The target is the LytTr DNA-binding region from Cyclobacteriaceae: METSYLILKCSQTILKLELKKITHFLVNDYLLTVFCLNKNSHSFCSSLKSMEDKLPENFFKINRNCIVNVNLIYSLQVKKREIIMQNDFRLKVAKSKWTEIKKKMILLNQLNNGLENTN

The starting binder is a nanobody, numbered sequentially along its chain: QLQLVESGGGLVQAGGSMRLSCAASGTSSSNPNGWHRQAPGKQRELVARIRDGDTYYDDSVKGRFTISRDNTKNTVYLQMNSLKVEDTAVYYCAALKGYDDPFYRPDYYWGQGTQVTVSS

Every structure and change in binding here is computed rather than measured.

What are R51L in the binder's CDR2 loop and P106V in its CDR3 loop likely to do to binding?

Prediction: Likely diminish it. Neither the start nor this variant has a reliably modelled position on the target, so contacts cannot explain the loss. The starting design remains the current lead.

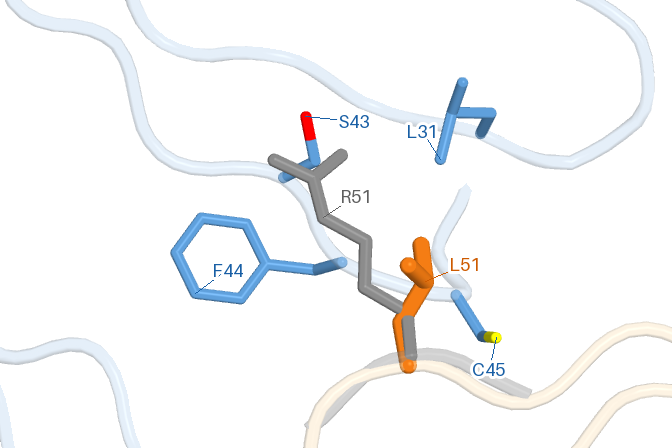
R51L is shown near target Leu31, Ser43, Phe44 and Cys45, with the old side chain gray, the new one orange and target residues blue. In every panel, a dashed line is a polar contact in that particular model; the description keeps to bonds found in a majority of the models.

What does F103S, in CDR3, do to the interaction with the target?

Prediction: It tightens the modelled interaction. With phenylalanine here, the binder has no well-defined placement. With serine it finds one, and Ser103 grazes target Arg90 and Leu91. So light a contact suggests that removing the bulky ring matters more than anything serine adds. F103S is carried forward.

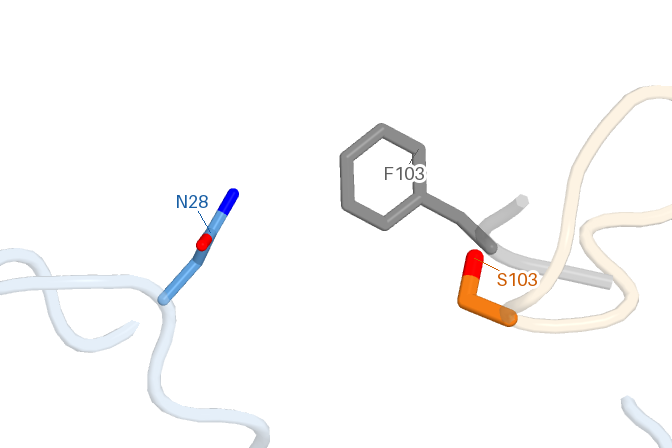
F103S is shown with target Asn28.

What's the likely effect of Y108W, also in CDR3?

Prediction: Likely a large gain in binding. Binder Tyr108 rests against target Lys39 and Asp88, hydrogen bonding to Asp88 and the Asn87 backbone. Tryptophan keeps the Asp88 bond and lies against Lys39 and Phe89, where its broader ring plausibly fits better between a lysine chain and an aromatic neighbour.

The binder's framework joins in too: His36 meets target Asn38, and Arg44 hydrogen bonds to target Asn40 and the Asn38 backbone. Y108W joins the current lead.

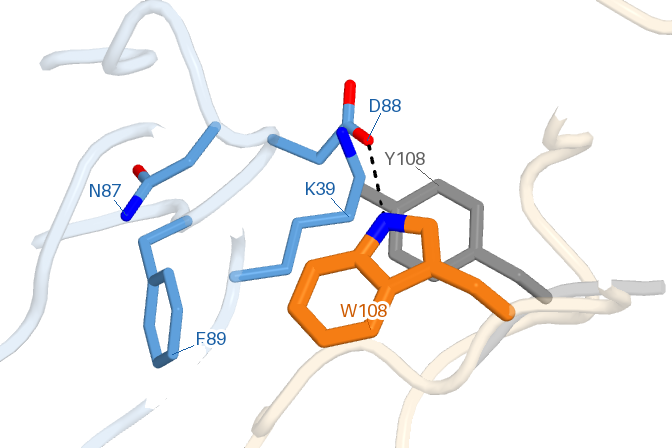
Y108W is shown with target Lys39, Asn87, Asp88 and Phe89.

Does P106M turn the current lead into a better or a worse binder?

Prediction: A much worse binder is expected. In CDR3, Pro106 sits against target Asp88 and Phe89, and with methionine the complex is no longer reliably modelled. Proline's compact ring may both fit this spot and hold the loop in shape. The edit is dropped.

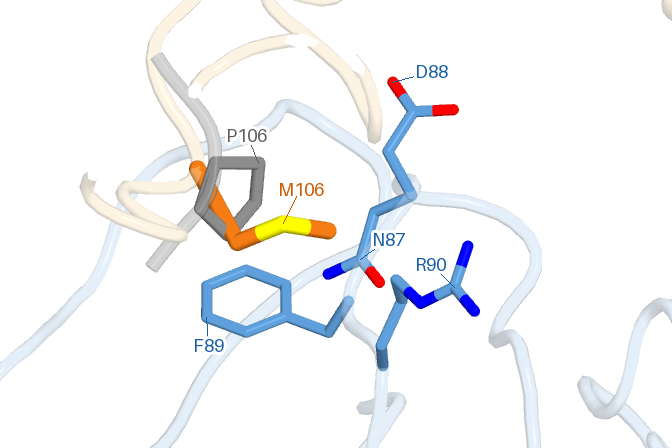
P106M is shown with target Asn87, Asp88, Phe89 and Arg90.

Would one expect a variant with the CDR3 edits Y99N and P102G to bind less well than the current lead?

Prediction: No, better binding is expected. Binder Tyr99 touches target Arg90 and hydrogen bonds to the Asp88 backbone, while asparagine makes no lasting contact. Binder Pro102 has no consistent partner, and glycine only brushes target Ile84, Asp88 and Arg90.

The gains lie further along the loop. Binder Ser103 now forms backbone-to-backbone hydrogen bonds with target Asp88 and Arg90, and binder Tyr104 bonds to target Glu82, though binder Arg105 leaves target Phe89. A more flexible loop may settle better along the target's strand, but neither edit can be credited alone. Both are carried forward.

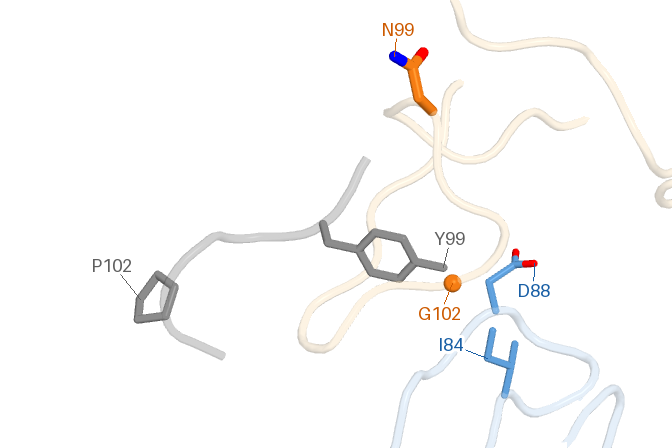
Y99N and P102G are shown with target Ile84 and Asp88.

What are S103I and Y104V likely to do to binding?

Prediction: Likely diminish it sharply. Isoleucine loses serine's backbone bonds to target Asp88 and Arg90. Binder Tyr104 bonds to target Glu82 and lies against Glu82, Arg90 and Lys92, whereas valine only skims Phe89 and Arg90. Binder Arg49 gains a salt bridge to target Asp88 and a bond to the Gln86 backbone, apparently too little to compensate. Neither edit is kept.

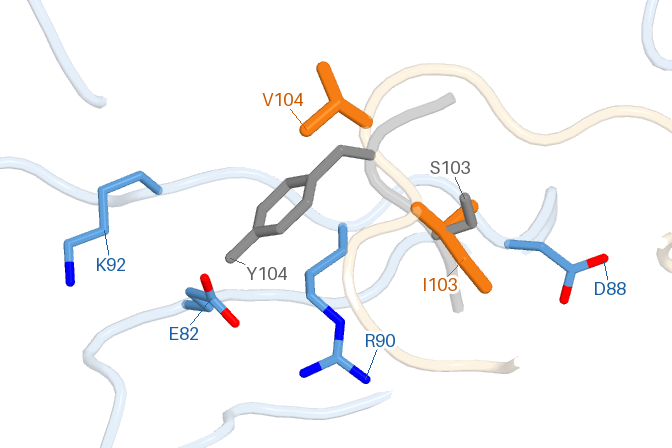
S103I and Y104V are shown with target Glu82, Asp88, Arg90 and Lys92.

What do D101L and S103V do to the interaction?

Prediction: They loosen the modelled interaction. In CDR3, Asp101 only grazes target Ile84 and Arg90, while leucine settles against Ile84. Valine preserves serine's backbone bonds, and the backbone of binder Gly102 gains a bond to target Arg90. These contacts do not explain the loss. The current lead stands.

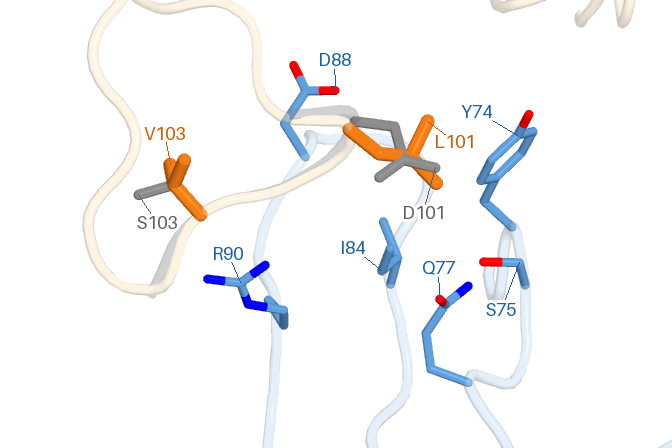
D101L and S103V are shown with target Tyr74, Ile84, Asp88 and Arg90.

What's the likely effect of R49H with P106E?

Prediction: Likely a large loss in binding. In CDR2, Arg49 lies against target Tyr74 and Gln86 and hydrogen bonds to the latter. The variant has no dependable placement. Histidine may lack arginine's reach, and replacing binder Pro106 with glutamate would put a negative charge near target Asp88. Either could be responsible, and both are dropped.

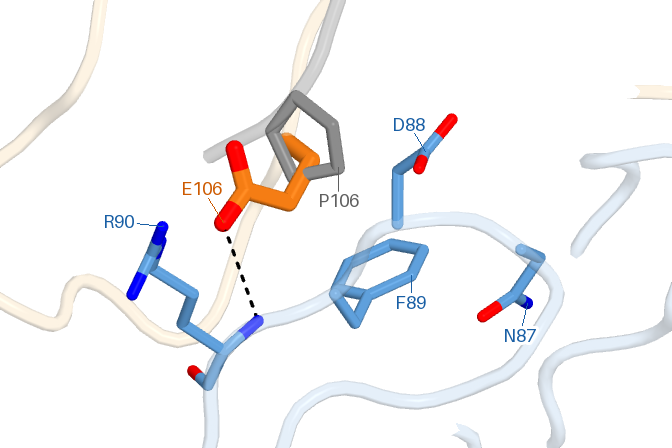
P106E is shown with target Asn87, Asp88, Phe89 and Arg90.

Do R49L and D54Q make a better or a worse binder?

Prediction: A much worse binder is expected. Both original CDR2 residues touch target Tyr74, and leucine cannot reproduce arginine's side-chain hydrogen bonding. No clear binding arrangement emerges, which suggests this patch matters without showing which edit disrupts it. The current lead is unchanged.

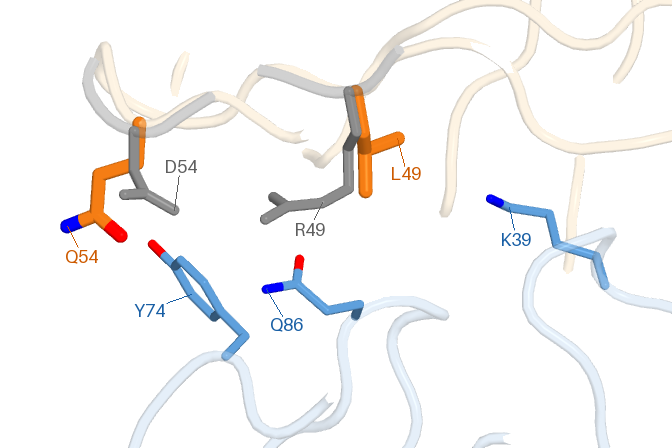
R49L and D54Q are shown with target Lys39, Tyr74 and Gln86.

Would one anticipate weaker binding from the S103K variant?

Prediction: Yes, weaker binding is anticipated. Lysine gives up the backbone bonds to target Asp88 and Arg90 and finds no steady partner. Binder Tyr104 leaves target Lys92, and binder Arg51 ends up near the like-charged target Arg90. A long, positive side chain probably keeps the loop off this strand, although binder Arg49 again picks up target Asp88 and the Gln86 backbone. Serine stays.

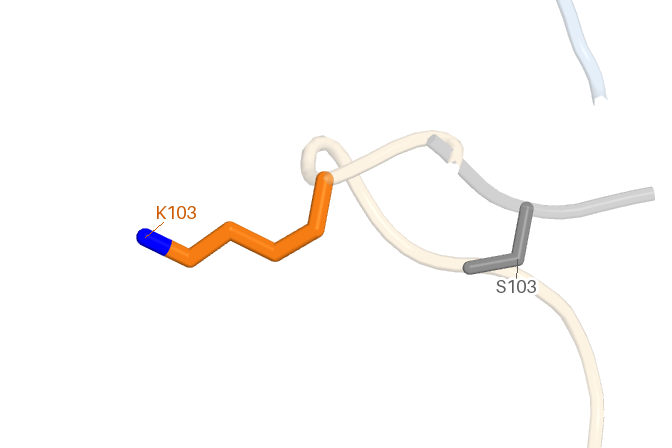
S103K is shown in close-up.

What are S103R and Y104R likely to do to binding?

Prediction: Likely diminish it. Neither arginine holds on to the target, so the backbone pairing and the tyrosine's contacts disappear, perhaps through repulsion from target Arg90 and Lys92. Binder Asn33 and Arg49 gain bonds to target Asp88, and Arg49 also to the Gln86 backbone, but the variant is set aside.

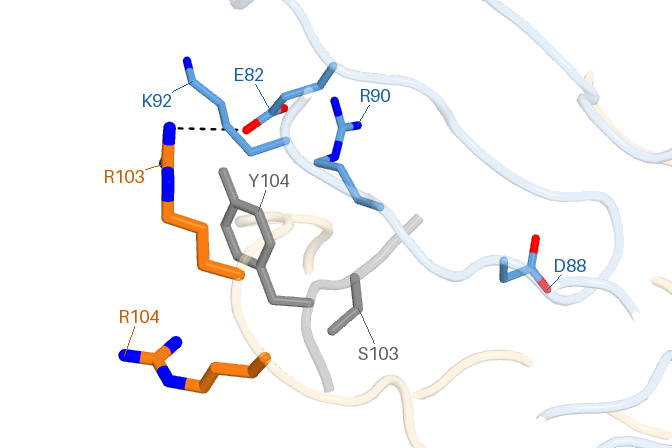
S103R and Y104R are shown with target Glu82, Asp88, Arg90 and Lys92.

What does W108Y do to the interaction?

Prediction: It greatly loosens the modelled interaction. Tryptophan spans target Lys39 and Phe89 and bonds to Asp88, and restoring tyrosine leaves the binder's placement uncertain. The larger ring appears to remain important after the other CDR3 edits, and it stays.

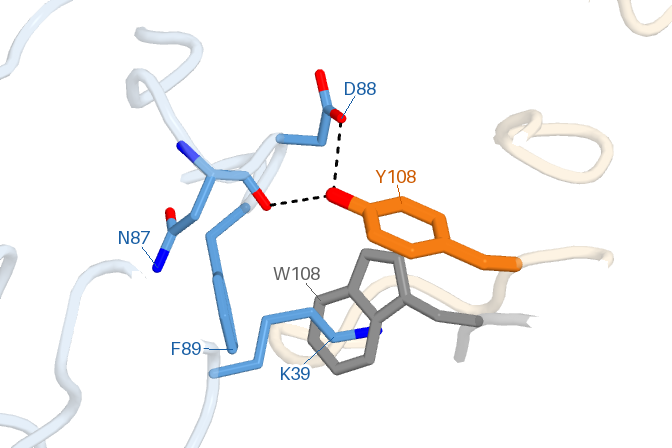
W108Y is shown with target Lys39, Asn87, Asp88 and Phe89.

What's the likely effect of Y104K?

Prediction: Likely a loss in binding. Lysine could in principle pair with target Glu82, but it only brushes Glu82, Phe89 and Arg90. Tyrosine's hydrogen bond and broad contact are lost, suggesting that a polar ring suits this site better than a flexible positive chain. Binder Arg49 again gains target Asp88 and the Gln86 backbone without rescuing the variant. Tyrosine stays.

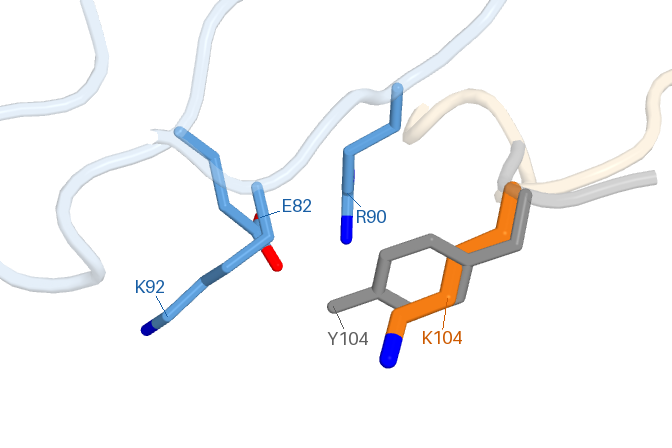
Y104K is shown with target Glu82, Arg90 and Lys92.

Does R51K make a better or a worse binder?

Prediction: Neither; predicted binding stays comparable. Binder Arg51 rests on target Tyr74 and forms a salt bridge with Asp88. Lysine keeps the Tyr74 contact and adds a hydrogen bond to it through its own backbone. Binder Arg49 takes over the Asp88 bridge and bonds to the target's Gln86 backbone, which may even things out. The current lead keeps arginine.

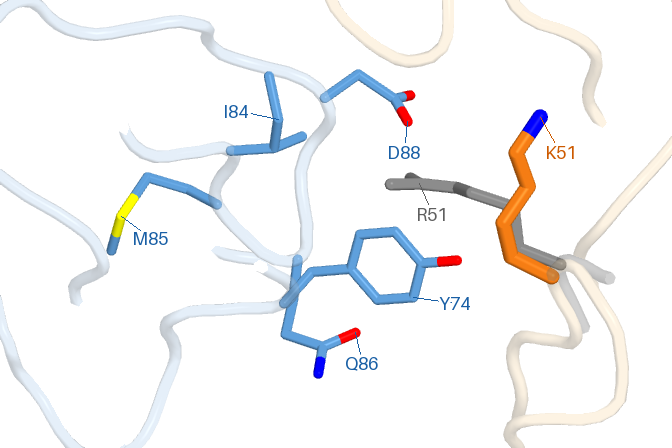
R51K is shown with target Tyr74, Gln86 and Asp88.

Would one expect a variant with R51M and D54N to bind less well than the current lead?

Prediction: Yes, far weaker binding is expected. The edits remove the charges from binder residues that touch target Tyr74, and methionine cannot form a salt bridge with target Asp88. The modelled complex becomes unreliable, and neither edit is kept.

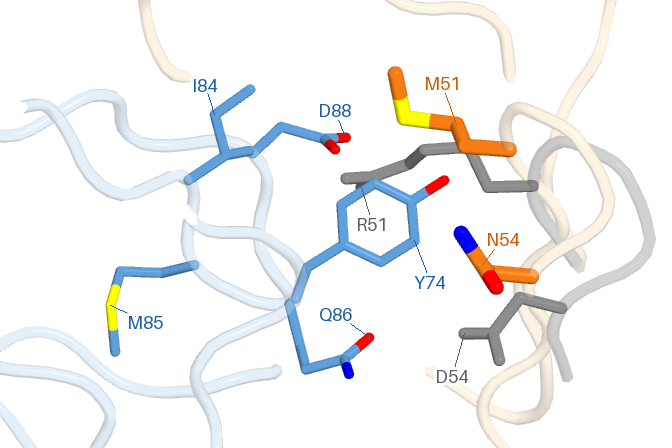
R51M and D54N are shown with target Tyr74, Gln86 and Asp88.

What's R51M alone likely to do to binding?

Prediction: Likely diminish it sharply. Even with its Asp54 intact, the binder has no clear placement. Since lysine is tolerated and the similarly long methionine is not, positive charge near target Asp88 seems to be what counts. The edit is dropped.

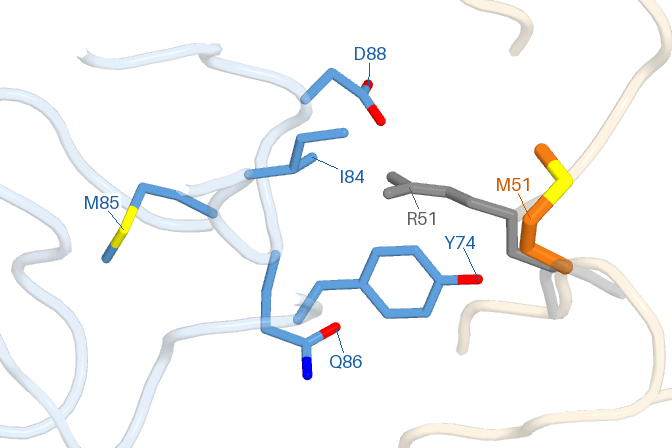
R51M is shown with target Tyr74, Gln86 and Asp88.

What does P106L do to the interaction?

Prediction: It greatly loosens the modelled interaction. Replacing the proline that nestles against target Asp88 and Phe89 again leaves no trustworthy complex. Hydrophobicity alone seems insufficient, pointing to proline's shape or backbone restraint. Proline stays.

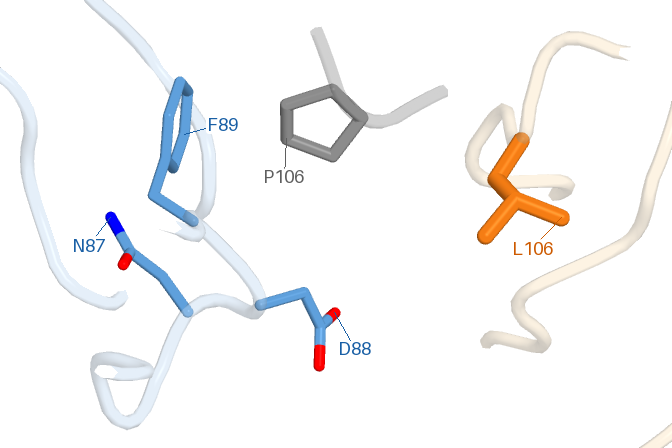
P106L is shown with target Asn87, Asp88 and Phe89.

The best design overall carries Y99N, P102G, F103S and Y108W, has a confidently modelled interface, and is predicted to bind far better than the start: QLQLVESGGGLVQAGGSMRLSCAASGTSSSNPNGWHRQAPGKQRELVARIRDGDTYYDDSVKGRFTISRDNTKNTVYLQMNSLKVEDTAVYYCAALKGNDDGSYRPDWYWGQGTQVTVSS

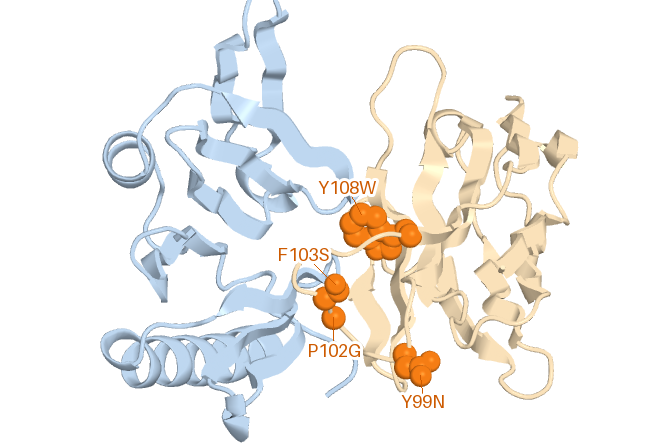
The final complex is shown with the target pale blue, the binder pale orange and side chains that differ from the start as orange spheres.

The predictions favor a binder whose CDR3 lies along the target strand from Asp88 to Arg90. That means tryptophan at binder position 108 against target Lys39 and Phe89, proline at 106, and tyrosine at 104 reaching target Glu82. A small serine at 103 suits the backbone pairing, and Asn99 and Gly102 are favored as a pair.

In CDR2, they favor arginine or lysine at 51, near target Tyr74 and Asp88, and keeping binder Arg49 and Asp54, though those are only changed alongside other edits. Binder His36, Arg44, Leu46, Tyr56 and Trp110 cover the target stretch from Leu37 to Asn40, while binder Glu45, Asp58 and Asp59 form salt bridges with target Lys20 or Lys21, all untested by edits. The predictions argue against bulky or positive side chains at binder position 103, losing the ring at 104, replacing proline at 106, shrinking the ring at 108 and removing the charge at 51.